Student: The binder covers a patch of helices and loops on a putative molybdenum carrier, where charged side chains lie alongside nonpolar ones.

The target is: MQNFKIISGGQVGVDRFALDWAIKHNVPHGGWCPRGRRSEDGVIPTCYDLQETTSQSYKIRTRQNVSSSDGTLILTPSRELTGGSLLTRNYCIKLARPYLHLCPGDHWRDQIELFIKNNWIEVLNIAGPRDAADIEQFVYDVLDKVASAFAGAVALSDHA

The starting minibinder is: MTELEKRKKEARAAMRRLQQLLRMLKPLEHYRRHGNGGEVELSPEDLADIKANLGALEGFDPNASFEEQKALILRKEAEAQAIIDQ

The predicted pose of the binder on its target:
Amino acid sequence: MQNFKIISGGQVGVDRFALDWAIKHNVPHGGWCPRGRRSEDGVIPTCYDLQETTSQSYKIRTRQNVSSSDGTLILTPSRELTGGSLLTRNYCIKLARPYLHLCPGDHWRDQIELFIKNNWIEVLNIAGPRDAADIEQFVYDVLDKVASAFAGAVALSDHA
Amino acid sequence: MTELEKRKKEARAAMRRLQQLLRMLKPLEHYRRHGNGGEVELSPEDLADIKANLGALEGFDPNASFEEQKALILRKEAEAQAIIDQ
Repeated sequence: MQNFKIISGGQVGVDRFALDWAIKHNVPHGGWCPRGRRSEDGVIPTCYDLQETTSQSYKIRTRQNVSSSDGTLILTPSRELTGGSLLTRNYCIKLARPYLHLCPGDHWRDQIELFIKNNWIEVLNIAGPRDAADIEQFVYDVLDKVASAFAGAVALSDHA
Repeated sequence: MTELEKRKKEARAAMRRLQQLLRMLKPLEHYRRHGNGGEVELSPEDLADIKANLGALEGFDPNASFEEQKALILRKEAEAQAIIDQ
């Protein structure tokens, strides 16, 4: 049984990579998108199980995804946060939600394990930039580690 | 799911909520001492939301010191952890 869910805003880039990964690996997925299923590449395809907010605002759906999750992974190609990734971090702070910001080249595997365990995460929000083709494999590698971290936690709690 | 596993699931949910409340306490204390000027600026609406969330916690005293408020939250976390550790 899967004990976690991946959510995102459904935007091109990191958001979409995370949903594609979840579908491919039969991990429950969801999240909030703007009214009209807005994204940079048009209407978000219906294969992504997203709910619409009442607004067309990217900011409002970003806030909703942070508040609807147990924690947020922010995945970017470089350490500096700008645009929507900075907005996401600021909402995490304002809403008192844990977050972890990772870049390629970080020693991130142990950080992910601790992040999930220490924050009791079950619903994980994934955020990052739209123009992210250069970190697509990094996103998949991170989510593979997320899945293995949950699998280990389930086995321990089962005690069978 | 066993009754123990149900109690553990509820305790983990309580831990998430208690950790959220603990994270809210720091910016509230900073605001009380210095006003706005922290890492992220808090609007009056943000402050009202923080106070409402903390006020919903059983036993929370909004007039108590930061350390007393923190101690309450940490005590409730220890109670939840004890259930999780069973």

How are edits judged?

Tutor: Structures and outcomes are all computed, with each effect read from a model's interface score and nothing measured in a lab.

Student: What does the step with binder Glu39 to Arg and Asp49 to Tyr do?

Tutor: Predicted affinity falls sharply. Loop residue Glu39 pairs with target Arg89 and rests against Ile93, while Asp49 in helix 2 only grazes target Arg63. Charge repulsion is plausible, but the variant has no reliable placement and neither edit is isolated.

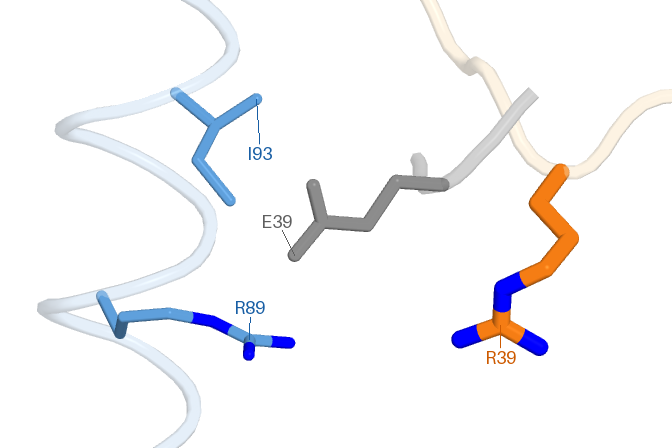
Glu39 to Arg is overlaid on the earlier pose, with the old side chain gray, the new one orange, and target Arg89 and Ile93 blue. Throughout, dashed lines are the polar contacts of just the one model drawn; the text goes by what most predictions agree on, which may be fewer bonds.

Student: And Arg16 to Lys with Gln19 to Met, in helix 1?

Tutor: Predicted binding is essentially unchanged, so the start remains the current lead. Lysine, also positive, keeps the salt bridges to target Asp70 and Glu122 and the hold on Trp120. Met19 trades a hydrogen bond to target Asn118's backbone for packing against Asn119.

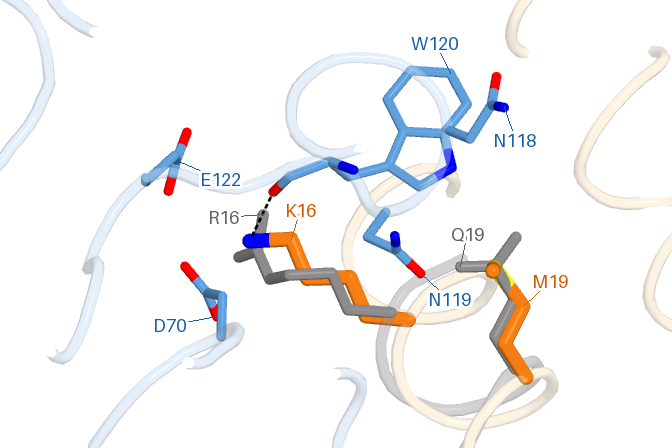
Arg16 to Lys and Gln19 to Met appear with target Asp70, Asn118, Asn119, Trp120 and Glu122.

Student: What about Arg33 to Lys, Glu45 to Asp and Lys51 to Glu?

Tutor: That design is superior by the score and becomes the current lead. None of these helical positions steadily touches the target, so the effect seems indirect. The binder shifts, bringing its Tyr31 and Asn36 to target Lys94 and losing the bridge to target Arg89.

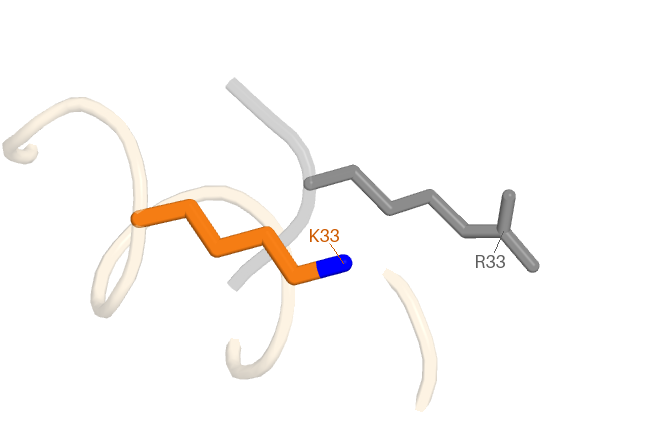
Arg33 to Lys is shown with the old binder overlaid on the new pose.

Student: Asp46 to Arg, in helix 2?

Tutor: Predicted binding is greatly reduced, leaving no dependable pose. In the current lead, Asp46 pairs with target Arg63 and lies against Leu95, so arginine probably turns attraction into repulsion.

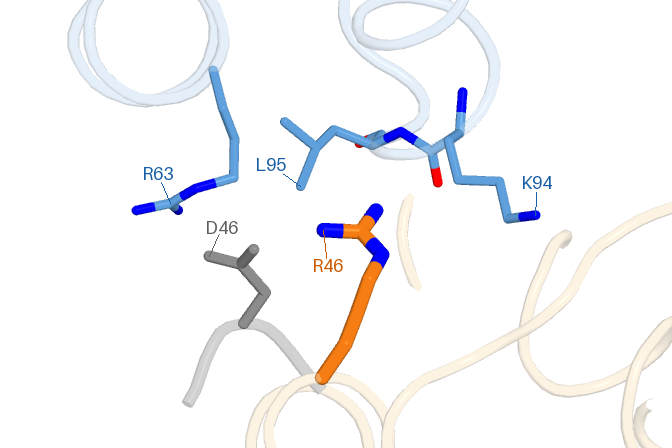
Asp46 to Arg is overlaid on the earlier pose beside target Arg63, Lys94 and Leu95.

Student: How do Arg23 to Lys, Tyr31 to Lys and Val40 to Tyr fare?

Tutor: They are predicted to destabilize the complex severely, and the new contacts are uncertain. Beforehand, Arg23 hydrogen-bonds to target Ala96's backbone, while binder Tyr31 and Val40 touch target Lys94. Added positive charge or loop crowding could be responsible.

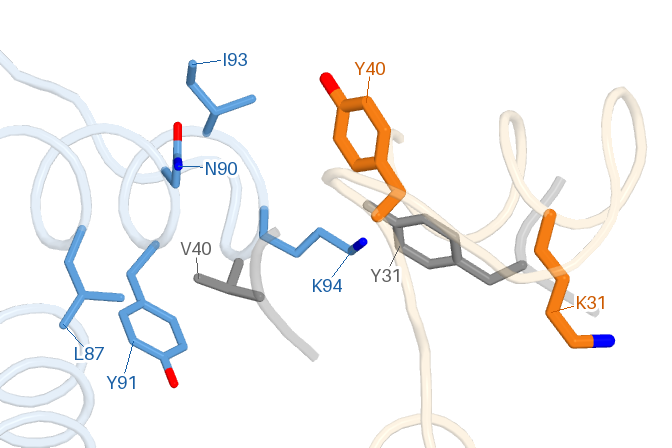
Val40 to Tyr and Tyr31 to Lys are overlaid on the earlier pose near target Asn90, Tyr91 and Lys94.

Student: Arg23 to Ser, Asn36 to Asp and Glu41 to Asp?

Tutor: The result is far inferior by the score and cannot be placed confidently. Serine is probably too short to reach target Ala96's backbone. The loop edits may also matter, since Asn36's backbone bonds to target Lys94 and Glu41 brushes target Tyr91.

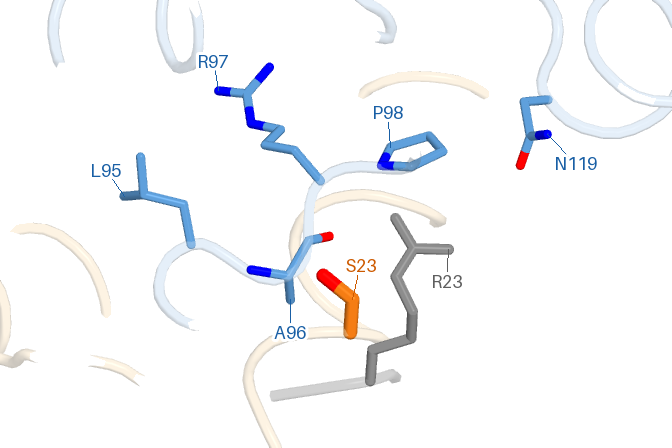
Arg23 to Ser is overlaid on the earlier pose near target Ala96, Pro98 and Asn119.

Student: What follows from Arg16 to His, Gln81 to Leu and Asp85 to Arg?

Tutor: Predicted affinity falls steeply, with no trustworthy pose. Histidine, shorter and mostly neutral, would struggle to bridge target Asp70 and Glu122. Still, the helix 3 edits may contribute: Gln81 lies against target Trp120, though binder Asp85 has no steady contact.

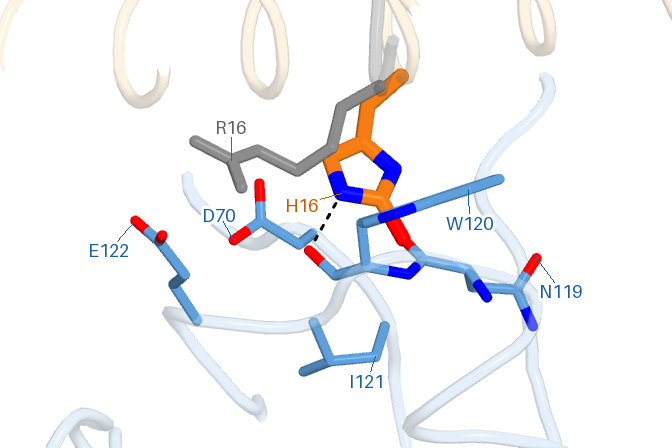
Arg16 to His appears with target Asp70, Trp120 and Glu122.

Student: Gln20 to Arg, Glu41 to Thr and Gln81 to Ala?

Tutor: This variant is predicted to bind much more weakly, in a shifted pose. Arg20 keeps the bond to target Leu95's backbone but puts positive charge near Arg97. Binder Ala81 loses target Trp120, and Thr41 merely grazes target Lys94. Both repulsion and lost packing may count.

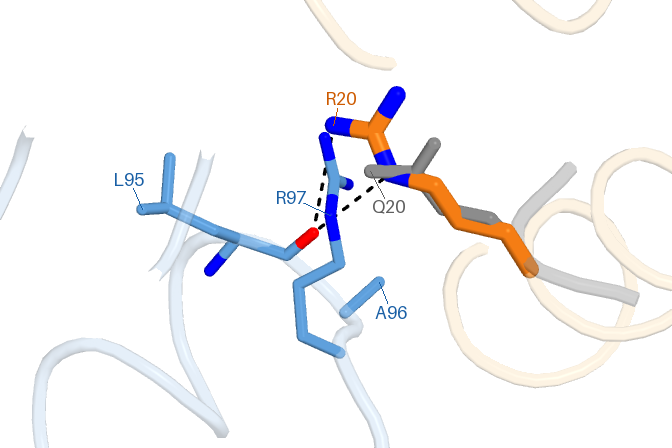
Gln20 to Arg appears with target Leu95, Ala96 and Arg97.

Student: And Ile84 to Pro?

Tutor: Predicted binding is reduced. Isoleucine's packing against target Trp120 disappears and the binder shifts. Proline may also disturb the end of helix 3.

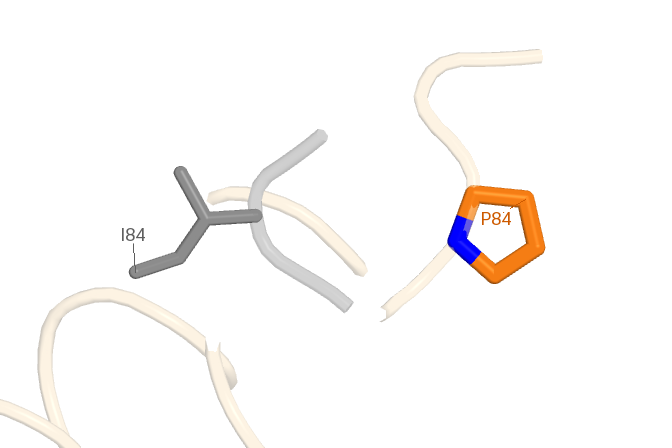
Ile84 to Pro is shown with the old binder overlaid on the new pose.

Student: What about Lys6 to Arg with Arg17 to Lys?

Tutor: Predicted affinity rises, making this the current lead. Both helix 1 edits preserve charge, and neither position steadily touches the target before or after. The contacts don't explain the gain.

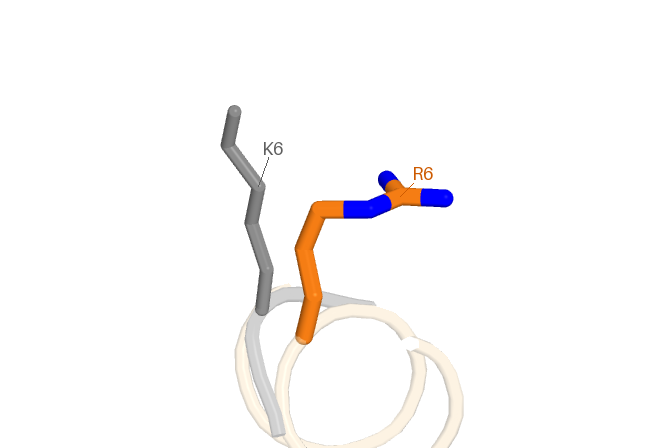
Lys6 to Arg is shown with no target residue close enough to draw.

Student: Glu41 to Gln and Gln81 to His?

Tutor: The pair is far inferior by the score. His81 still meets target Trp120, and binder residue 41 stays marginal. Binder Tyr31, Asn36 and Gly37 let go of target Lys94, though whether that causes the drop is unclear.

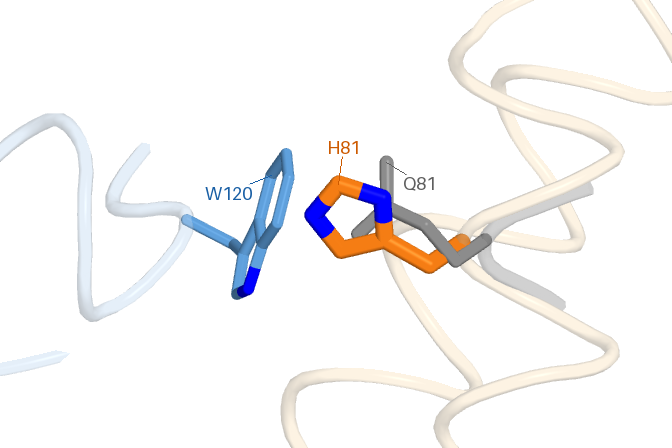
Gln81 to His appears with target Trp120.

Student: What does Arg23 to Gln do alone?

Tutor: It is predicted to destabilize the complex greatly. Arginine reaches from helix 1 to hydrogen-bond with target Ala96's backbone and, in the current lead, Asn119. Glutamine only brushes target Tyr99 as the pose shifts, suggesting that arginine's reach and hydrogen-bond donors help position the binder.

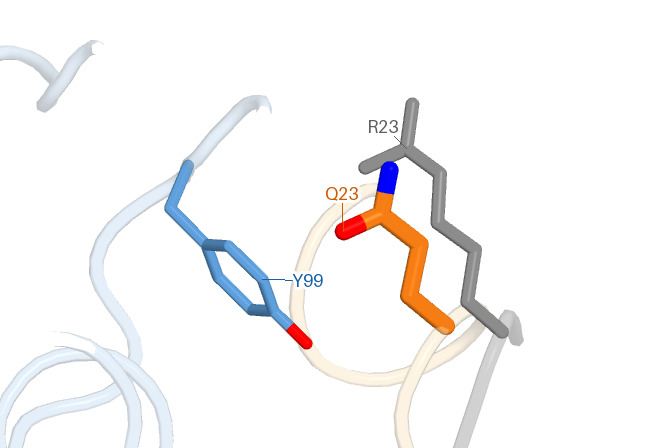
Arg23 to Gln appears near target Tyr99, with the old binder overlaid on the new pose.

Student: Pro27 to Met?

Tutor: Predicted binding is improved, and this becomes the current lead. Proline has no steady contact, whereas methionine lies against target Lys94 and may suit helix 1 better. Binder Asp46 gains a salt bridge to that lysine. Binder Tyr31, Asn36 and Gly37 release it here too, so their contacts seem replaceable.

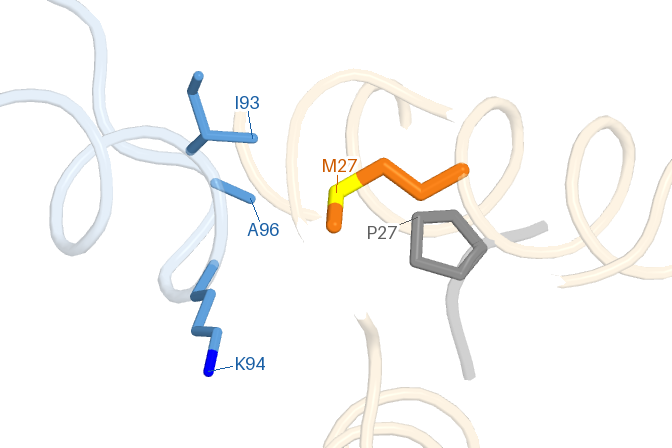
Pro27 to Met appears with target Ile93, Lys94 and Ala96.

Student: How about Met15 to Gln with Gln86 to Tyr?

Tutor: Predicted affinity falls. Position 15 in helix 1 still touches target Trp120, and the binder's terminal residue stays clear. Polar glutamine may suit the aromatic ring less well, but this step doesn't separate the edits.

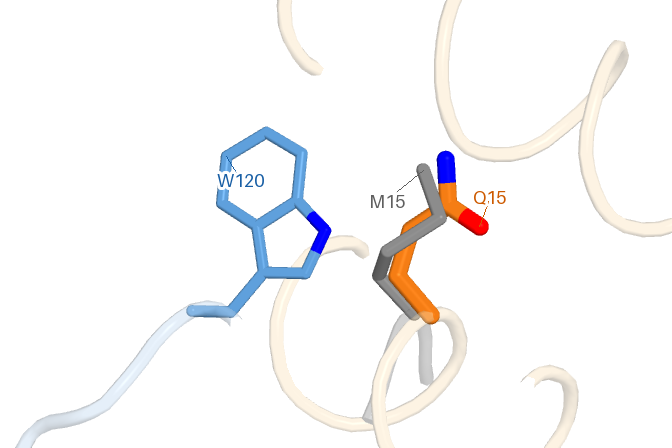
Met15 to Gln appears with target Trp120.

Student: Arg23 to Val?

Tutor: That variant is predicted to bind more weakly. Valine still packs against target Ala96, perhaps softening the loss, but its side chain cannot make arginine's hydrogen bonds.

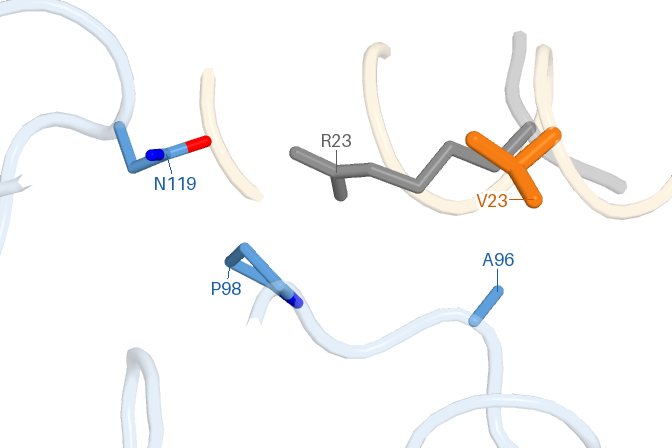
Arg23 to Val appears with target Ala96, Pro98 and Asn119.

Student: And Gln19 to Met by itself?

Tutor: Predicted binding is about the same, so the current lead stays. Packing against target Asn119 again replaces the bond to Asn118's backbone, apparently an even trade.

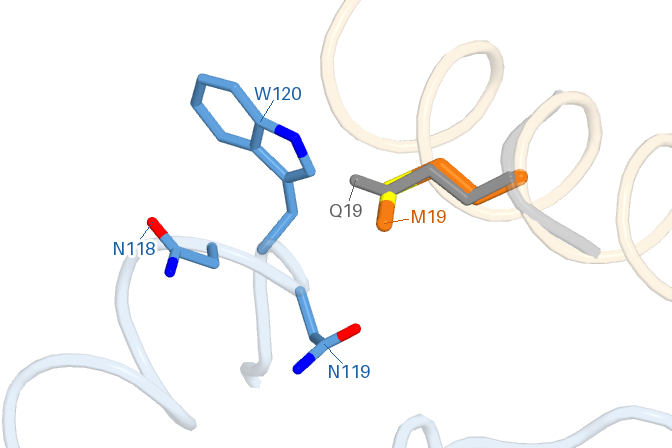
Gln19 to Met appears with target Asn118, Asn119 and Trp120.

Student: Which design comes out best overall?

Tutor: The one carrying Lys6 to Arg, Arg17 to Lys, Pro27 to Met, Arg33 to Lys, Glu45 to Asp and Lys51 to Glu. It is far superior to the start by the score, with a confidently predicted interface.

Its sequence is: MTELERRKKEARAAMRKLQQLLRMLKMLEHYRKHGNGGEVELSPDDLADIEANLGALEGFDPNASFEEQKALILRKEAEAQAIIDQ

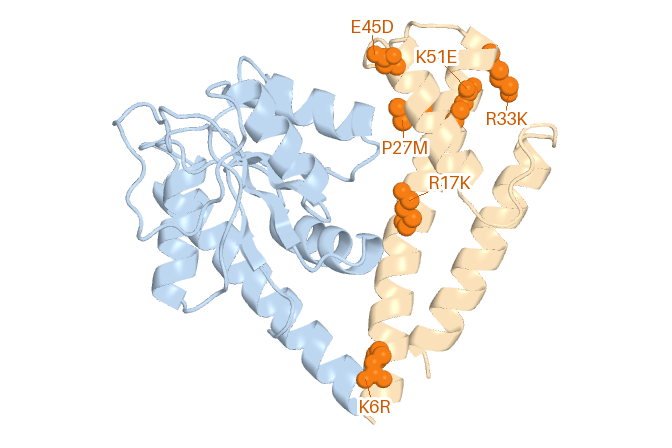
The final complex shows the target in pale blue, the binder in pale orange, and side chains that differ from the start as orange spheres.

Student: What does this target want from a binder?

Tutor: The predictions favor an interface carried largely by helix 1. That means a long positive side chain at 16 for target Asp70 and Glu122, arginine at 23 for target Ala96 and Asn119, and methionine at 27 against target Lys94. They also favor keeping binder Arg12, Met15, Gln81 and Ile84 around target Trp120, along with the binder's neutral Gln20, compact Val40 and acidic Asp46. Position 19 accepts glutamine or methionine.

They disfavor shortening Arg23, reversing the charge at 46 and putting proline at 84. Positive charge at 20 or 39 and a polar residue at 15 also look risky, though that evidence comes only from combined edits.